Q: What should I know about this starting design and how it sits on its target, the Mth938 domain-containing protein?

Target sequence: MMASEQSPKIASVAWGHMEIAGLEPGKDFKLYPGGGRPWDWGETGMRHNPGIRVADVEELLQKGATTIVLSQGMDLKLQIDPATISYLEGKGITVHVAETRKAVDIYNLLAGTTAVGGLFHSTC

Starting nanobody: QLQLVESGGGLVQAGGSMRLSCAASGSLIDYAAGWHRQAPGKQRELVAAIIDDITIYDDSVKGRFTISRDNTKNTVYLQMNSLKVEDTAVYYCARSDPTEVGYEYWGQGTQVTVSS

In silico complex, binder last:
């Protein structure tokens, strides 16, 4: 592919507030190669427990992510269903899980050089 | 205030090796740390970075350079092998901060000169 479809960088993160280049500020985001959007937990019935499920990550794969960063919230309350990790690894996807501020650092490091996607939750 | 002090730079022949060190006055655990370089007339560019077990490298150094860290010494290293004249630059150490996205803290730089 001659044109690069770069994942957008996160410009700032604070409790309840994220700024992503080219997007309106918000609390929760899905980011992927070529863009991102607000992450509405109601779309999949997402809750802190059991947390992020396969349905929550499918769009990232459809947008071409080969590496996925999953945030756990700033108080580590957001879980990741182990089946989601197994699913992604079974597809050859590299997965990073971290507290949200650290997840932002990981994501931004990767966004310059890889097709990275991520789910970001900027509260608990 | 976190301080970063680079060492290990100098003059080296093409094909040679050199190790840079960056001593931090505080912890590197849970932060991104890395090396950037700036050649004369060019913009500063990422060379390598590390957070936890994740390492990334610019394509121009992949396979030749290795970033590592020693958390007990609060030190990050850049092992540079198979050096090329193109690697000539001032090398800067940097670390992230949780209150700001990106690299907040920067060292003063150490010169690496690769002669043919």
């Amino acid at each position: 592919m001659m044109a690069s479809e770069q994942s957008p960088k996160i410009a700032s993160v604070a409790w309840g507030h994220m700024e992503i280049a080219g997007l309106e500020p918000g609390k929760d985001f899905k980011l992927y190669p070529g863009g991102g959007r607000p992450w509405d937990w109601g779309e999949t019935g997402m809750r802190h427990n059991p947390g992020i499920r396969v349905a929550d990550v499918e769009e990232l794969l459809q947008k071409g992510a080969t590496t996925i960063v999953l945030s756990q919230g700033m108080d580590l309350k957001l879980q990741i269903d182990p089946a989601t990790i197994s699913y992604l690894e079974g597809k050859g996807i590299t997965v990073h899980v971290a507290e949200t501020r650290k997840a932002v650092d990981i994501y931004n490091l990767l966004a310059g050089t890889t097709a990275v996607g991520g789910l970001f939750h900027s509260t608990c | 205030q976190l301080q970063l002090v680079e060492s290990g730079g100098g003059l080296v022949q093409a094909g040679g090796s050199m190790r840079l060190s960056c001593a931090a006055s505080g912890s590197l655990i849970d932060y991104a740390a890395g090396w950037h370089r700036q050649a004369p007339g060019k913009q500063r560019e990422l060379v390598a970075a590390i957070i936890d077990d994740i390492t990334i490298y610019d394509d121009s150094v992949k396979g030749r350079f290795t970033i590592s860290r020693d958390n007990t010494k609060n030190t990050v290293y850049l092992q540079m092998n198979s050096l090329k004249v193109e690697d000539t630059a001032v090398y800067y150490c940097a670390r992230s901060d949780p209150t700001e996205v990106g690299y907040e803290y920067w060292g003063q730089g150490t010169q690496v000169t690769v002669s043919s």

A: All the structures and binding outcomes here come from computational prediction, and none from an assay. Residues are numbered sequentially along each chain, not by an antibody scheme.

The nanobody sits mainly against a target helix. Its Asp30 in CDR1 and Asp52 in CDR2 both form salt bridges with target Lys102. Its CDR2 residues Ala49, Ile51, Ile54 and Ile56 cover a largely hydrophobic patch formed by target His96, Lys102, Ile106, Leu109 and Leu110. In CDR3, Ser96 hydrogen-bonds to target Asp105, and Val101 rests against target Ala11, Ser12 and Val104. Each round mutates the baseline, meaning the best nanobody so far.

Q: The first round changes alanine 49 to leucine, isoleucine 51 to tyrosine and isoleucine 54 to valine. What happens?

A: The combination is expected to reduce affinity, so the baseline stays. The original residues lie against target His96, Lys102, Ile106 and Leu109, whereas the variant cannot be placed reliably. The larger side chains at 49 and 51 may crowd the helix.

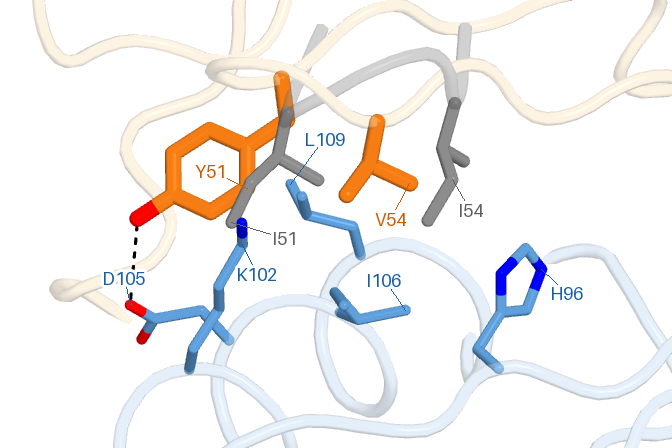
Isoleucine 51 to tyrosine and isoleucine 54 to valine near target His96, Lys102 and Ile106, with old side chains gray, new ones orange and target residues blue. In every panel, a dashed line is a polar contact in that particular model; a bond that most other predictions lack is treated as absent in the text.

Q: What about aspartate 30 to glutamate with aspartate 52 to asparagine?

A: Reduced affinity is expected, and neither is kept. Both aspartates pair with target Lys102, and without them the binding mode is uncertain. Asparagine removes a charge and glutamate moves one farther out, either of which could upset the pairing.

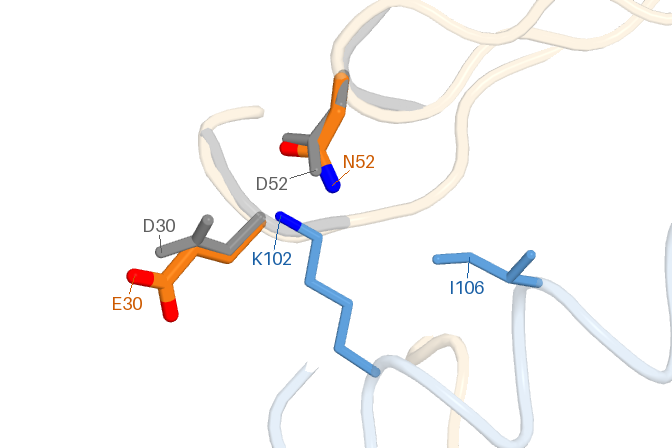
Aspartate 30 to glutamate and aspartate 52 to asparagine, overlaid on the baseline pose beside target Lys102 and Ile106.

Q: In CDR3, how do proline 98 to tyrosine and threonine 99 to glycine fare?

A: They are expected to enhance affinity, and both enter the baseline. Where proline only grazes target Arg101, Tyr98 hydrogen-bonds to it and lies against both it and target Glu99. Gly99 brushes target Val13 and Arg101, whereas threonine has no lasting contact. The binder's Ser96 loses its hydrogen bond to target Asp105. Tyrosine's broad ring and polar tip plausibly outweigh that loss, though a more flexible loop may also contribute.

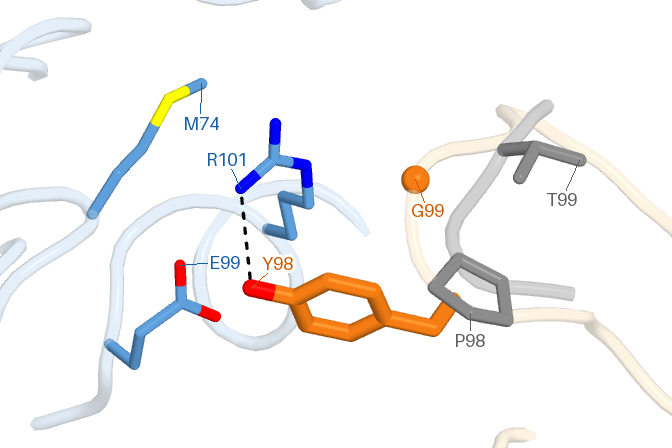
Proline 98 to tyrosine and threonine 99 to glycine, with target Met74, Glu99 and Arg101.

Q: And isoleucine 54 to leucine, tyrosine 98 to aspartate and valine 101 to isoleucine?

A: These are expected to reduce affinity greatly and are dropped. In the baseline, Ile54 covers the hydrophobic patch, Tyr98 meets target Glu99 and Arg101, and Val101 meets target Ala11 and Ser12. No dependable pose emerges for the variant. Trading a ring for a negative charge near target Glu99 could hurt, as could either change of shape.

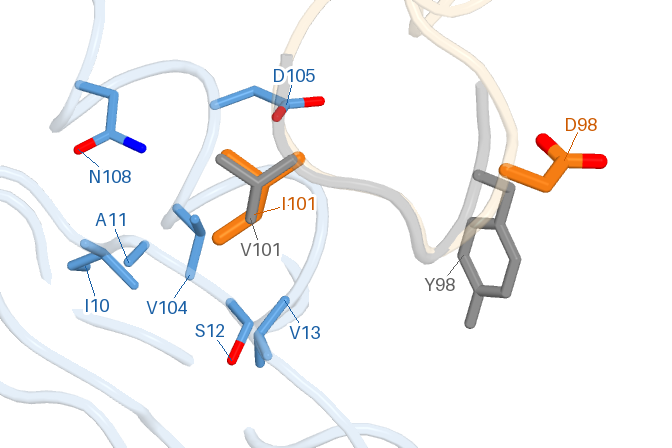
Valine 101 to isoleucine and tyrosine 98 to aspartate on the baseline pose, with target Ala11, Ser12, Val104 and Asp105.

Q: What does tyrosine 57 to asparagine do?

A: It is expected to enhance affinity and is carried forward. Neither residue at this CDR2 position keeps in touch with the target, so the contacts do not explain the gain.

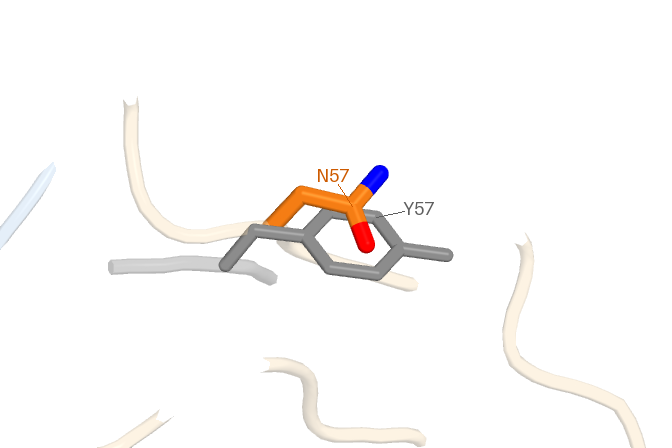
Tyrosine 57 to asparagine, with no target residue close enough to draw.

Q: How about alanine 49 to glycine, isoleucine 51 to leucine and tyrosine 98 to proline?

A: A large reduction in affinity is predicted, leaving the baseline unchanged. Ala49 and Ile51 normally press on the target helix, while Tyr98 now hydrogen-bonds to target Glu99. The variant has no trustworthy placement, perhaps because glycine and proline remove contact surface while leucine reshapes what remains.

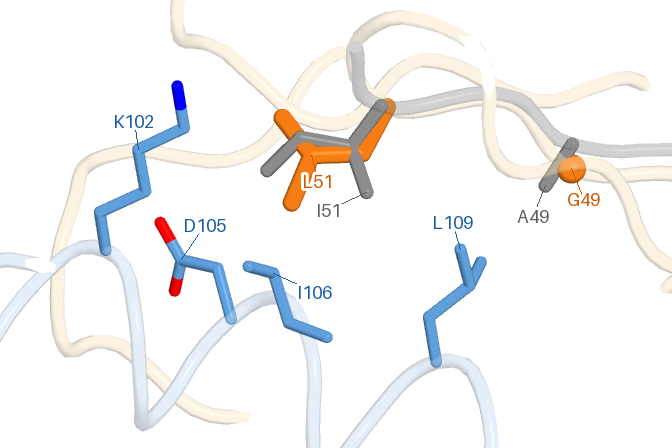
Isoleucine 51 to leucine and alanine 49 to glycine, with target Lys102, Ile106 and Leu109.

Q: What comes of glutamate 100 to arginine?

A: This CDR3 mutation is expected to enhance affinity greatly, and it joins the baseline. Either side chain only skims target Asp105. The likely explanation is electrostatic: a negative charge near that aspartate becomes positive, which can help without close packing.

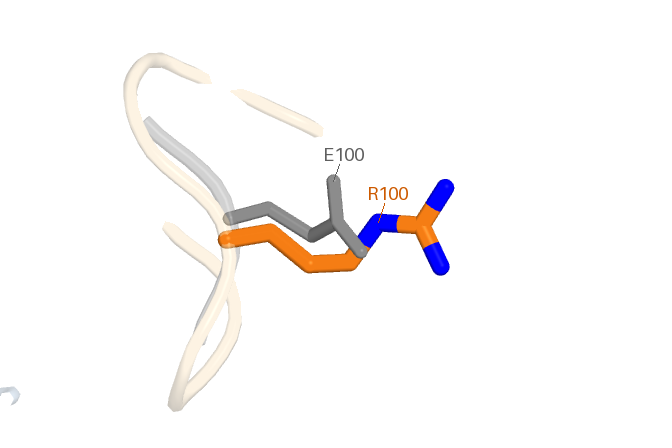
Glutamate 100 to arginine, with no target residue within drawing range.

Q: What about aspartate 30 to lysine, isoleucine 54 to serine and tyrosine 98 to glutamate?

A: Predicted affinity falls sharply, so the set is discarded. With no reliable pose, only the old contacts offer clues. Lysine would face target Lys102, glutamate would approach target Glu99, and small, polar serine would poorly cover target His96, Ile106 and Leu110.

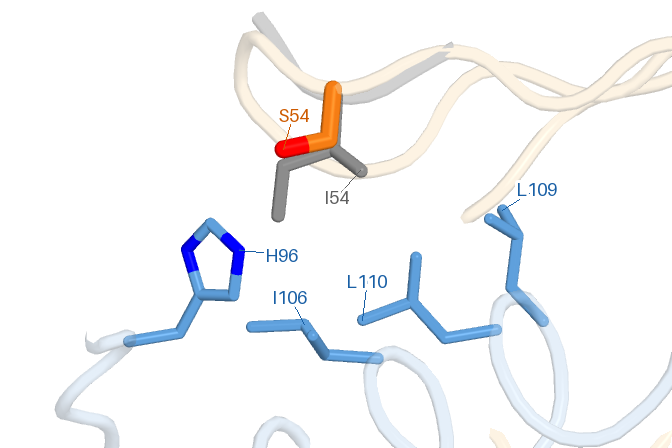
Isoleucine 54 to serine on the baseline pose, with target His96, Ile106 and Leu110.

Q: And isoleucine 54 to histidine with valine 101 to threonine?

A: The pair is expected to reduce affinity greatly and is not kept. Both mutations add polarity at packing sites, 54 against the hydrophobic patch and 101 against target Ala11 and Ser12. Burying polar groups may be costly there, but the new contacts are uncertain.

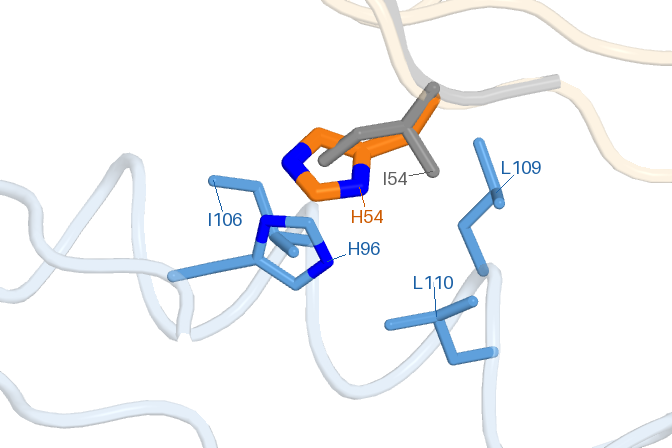
Isoleucine 54 to histidine on the baseline pose, beside target His96, Ile106 and Leu110.

Q: How do alanine 32 to isoleucine, alanine 33 to valine and glutamate 104 to tyrosine fare?

A: Enhanced affinity is expected, and all three are adopted. In CDR1, Ile32 reaches target Asp105, which alanine does not, while binder positions 33 and 104 make no lasting contact before or after. Tyr98 gains contact with target Lys102, but Ile51 loses target Leu109 and Ile54 loses target Leu110. Added packing or altered loop support could be responsible, and no single mutation can take the credit.

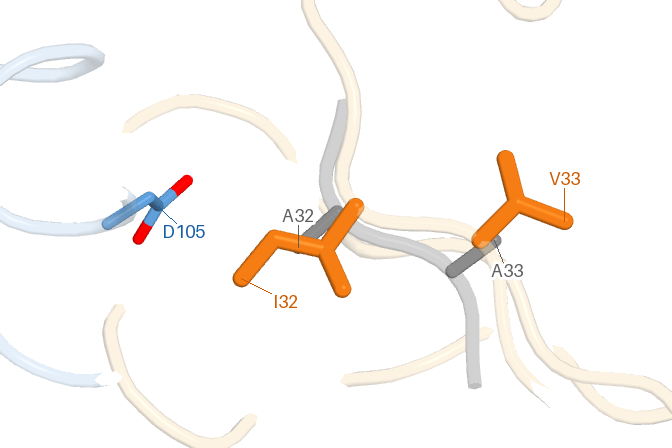
Alanine 32 to isoleucine and alanine 33 to valine, with target Asp105.

Q: What does isoleucine 51 to asparagine do?

A: On its own it is expected to reduce affinity greatly, so Ile51 stays. Isoleucine nestles against target Lys102 and Ile106, whereas the asparagine variant finds no convincing pose. Since the two are similar in size, this suggests the site needs a nonpolar side chain.

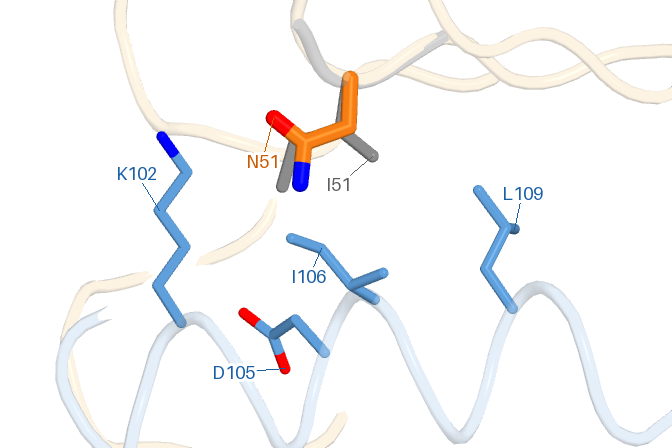
Isoleucine 51 to asparagine on the baseline pose, with target Lys102 and Ile106.

Q: What about aspartate 30 to threonine, alanine 49 to tryptophan and aspartate 52 to arginine?

A: Greatly reduced affinity is predicted, and the baseline holds. Both acidic partners of target Lys102 disappear, and a bulky ring replaces the methyl group against target Leu109. Repulsion and crowding are plausible, though the variant cannot be positioned with confidence.

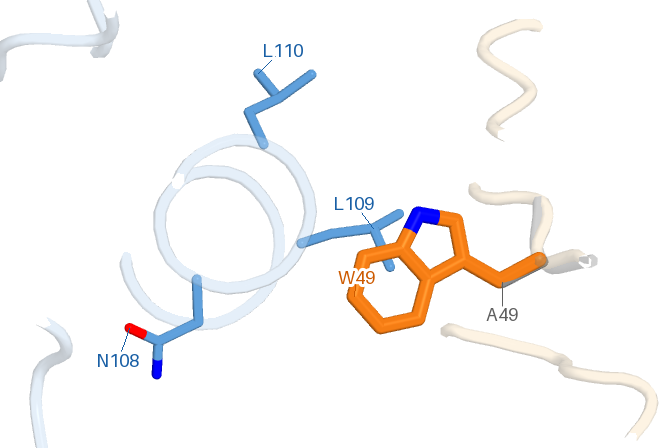
Alanine 49 to tryptophan on the baseline pose, with target Asn108, Leu109 and Leu110.

Q: And isoleucine 56 to valine?

A: Affinity is expected to stay about the same, so the baseline keeps isoleucine. Both side chains touch target Leu109, and in the variant Ile54 regains target Leu110. The extra carbon appears dispensable.

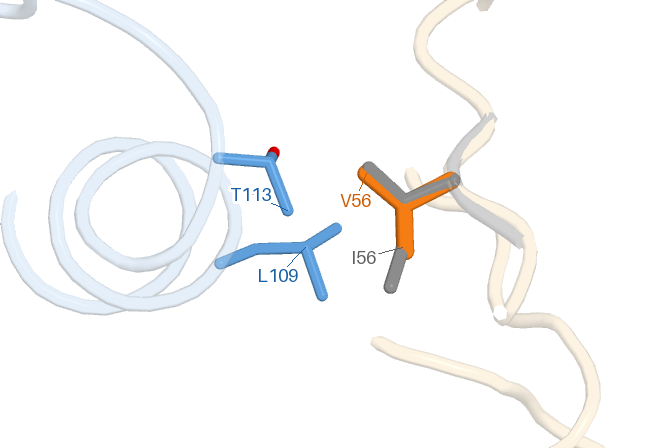
Isoleucine 56 to valine, with target Leu109 and Thr113.

Q: How does isoleucine 54 to valine fare alone?

A: Predicted affinity is essentially unchanged, and Ile54 remains. Valine keeps contact with target His96 and trades target Ile106 for Leu110. This tolerance points toward positions 49 or 51 for the first round's loss, although the baseline there is different.

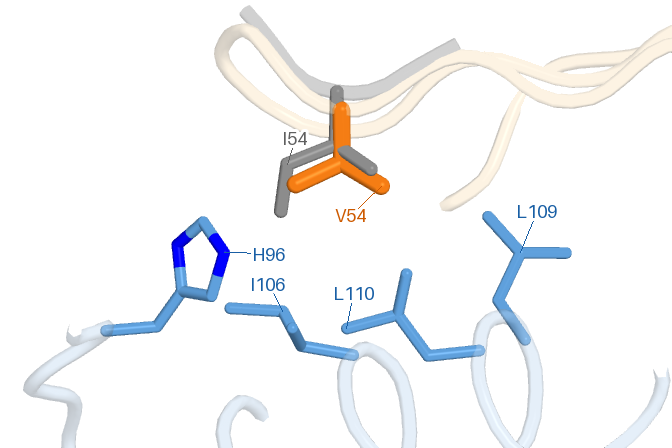
Isoleucine 54 to valine, with target His96, Ile106 and Leu110.

Q: What comes of aspartate 30 to asparagine, isoleucine 56 to lysine and tyrosine 98 to arginine?

A: Together they are expected to reduce affinity greatly, and none is retained. Asn30 hydrogen-bonds to target Lys102 in place of the salt bridge. Lys56 still meets target Leu109, but brings a charge to a nonpolar surface. Arg98 gives up target Glu99, stays against target Arg101 and Lys102, hydrogen-bonds to the former's backbone and forms a salt bridge with target Asp105. The new bonds apparently cannot repay the losses.

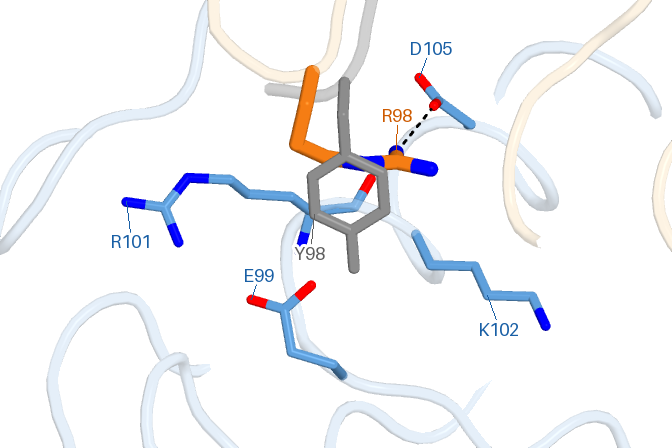
Tyrosine 98 to arginine, with target Glu99, Arg101, Lys102 and Asp105.

Q: What does aspartate 30 to tryptophan do?

A: It is expected to reduce affinity, so aspartate stays. Tryptophan still leans on target Lys102 but cannot form the salt bridge, suggesting that charge matters here beyond simple contact.

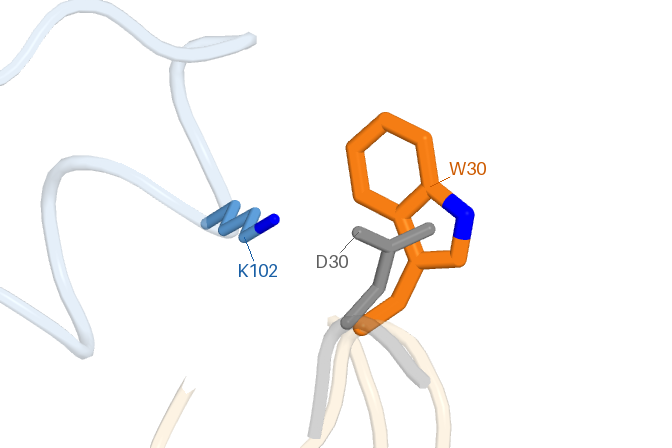
Aspartate 30 to tryptophan, with target Lys102.

Q: And isoleucine 51 to leucine, isoleucine 56 to lysine and tyrosine 98 to serine?

A: A steep reduction in affinity is expected, and the baseline stands. Leu51 keeps target Ile106 but swaps target Lys102 for Asp105. Lys56 remains on target Leu109, which Ile54 now also touches. Ser98 merely grazes target Arg101, losing tyrosine's packing and its hydrogen bond to target Glu99. That loss may matter, but it cannot be separated from the other two mutations.

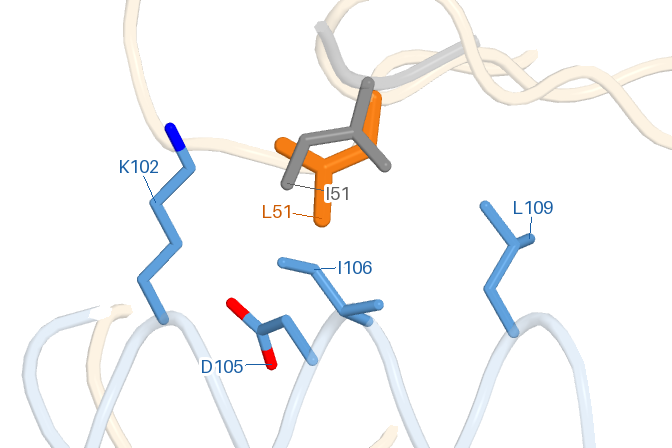
Isoleucine 51 to leucine, with target Lys102, Asp105 and Ile106.

Q: Which design ranks best overall?

A: It is this nanobody: QLQLVESGGGLVQAGGSMRLSCAASGSLIDYIVGWHRQAPGKQRELVAAIIDDITINDDSVKGRFTISRDNTKNTVYLQMNSLKVEDTAVYYCARSDYGRVGYYYWGQGTQVTVSS

It carries Ile32, Val33, Asn57, Tyr98, Gly99, Arg100 and Tyr104. Together these are expected to enhance affinity greatly over the start, and the interface is predicted with confidence.

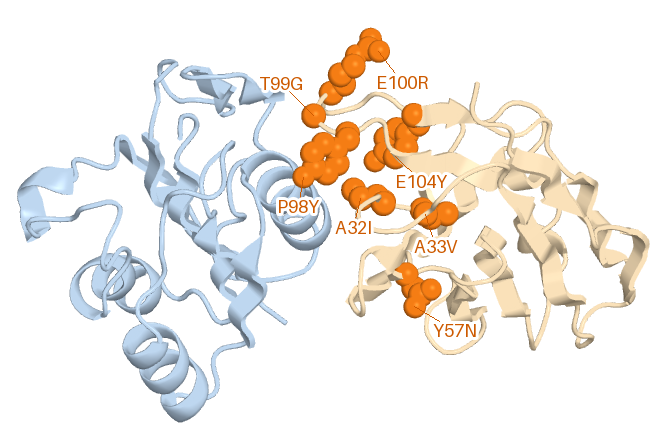
The whole final complex, with the target pale blue, the binder pale orange and side chains that differ from the start as orange spheres.

Q: So what does this target want from a binder?

A: The predictions favor aspartates at binder positions 30 and 52 around target Lys102, beside a compact nonpolar face over target Ile106 and Leu109. That face uses alanine at 49 and isoleucine at 51, 54 and 56, with valine tolerated at either 54 or 56.

In CDR3, they favor Tyr98 across target Glu99, Arg101 and Lys102, arginine over glutamate at 100 near target Asp105, and Val101 against target Ala11 and Ser12. In CDR1, Ile32 adds packing at target Asp105. Single mutations support the choices at binder positions 30, 51, 57 and 100, though Asn57 helps for no visible reason. The other preferences rest on grouped mutations and are less certain.

The predictions argue against removing the acidic partners of target Lys102, putting polar or bulky side chains on the hydrophobic patch, stripping the ring from binder position 98, or bringing like charges together.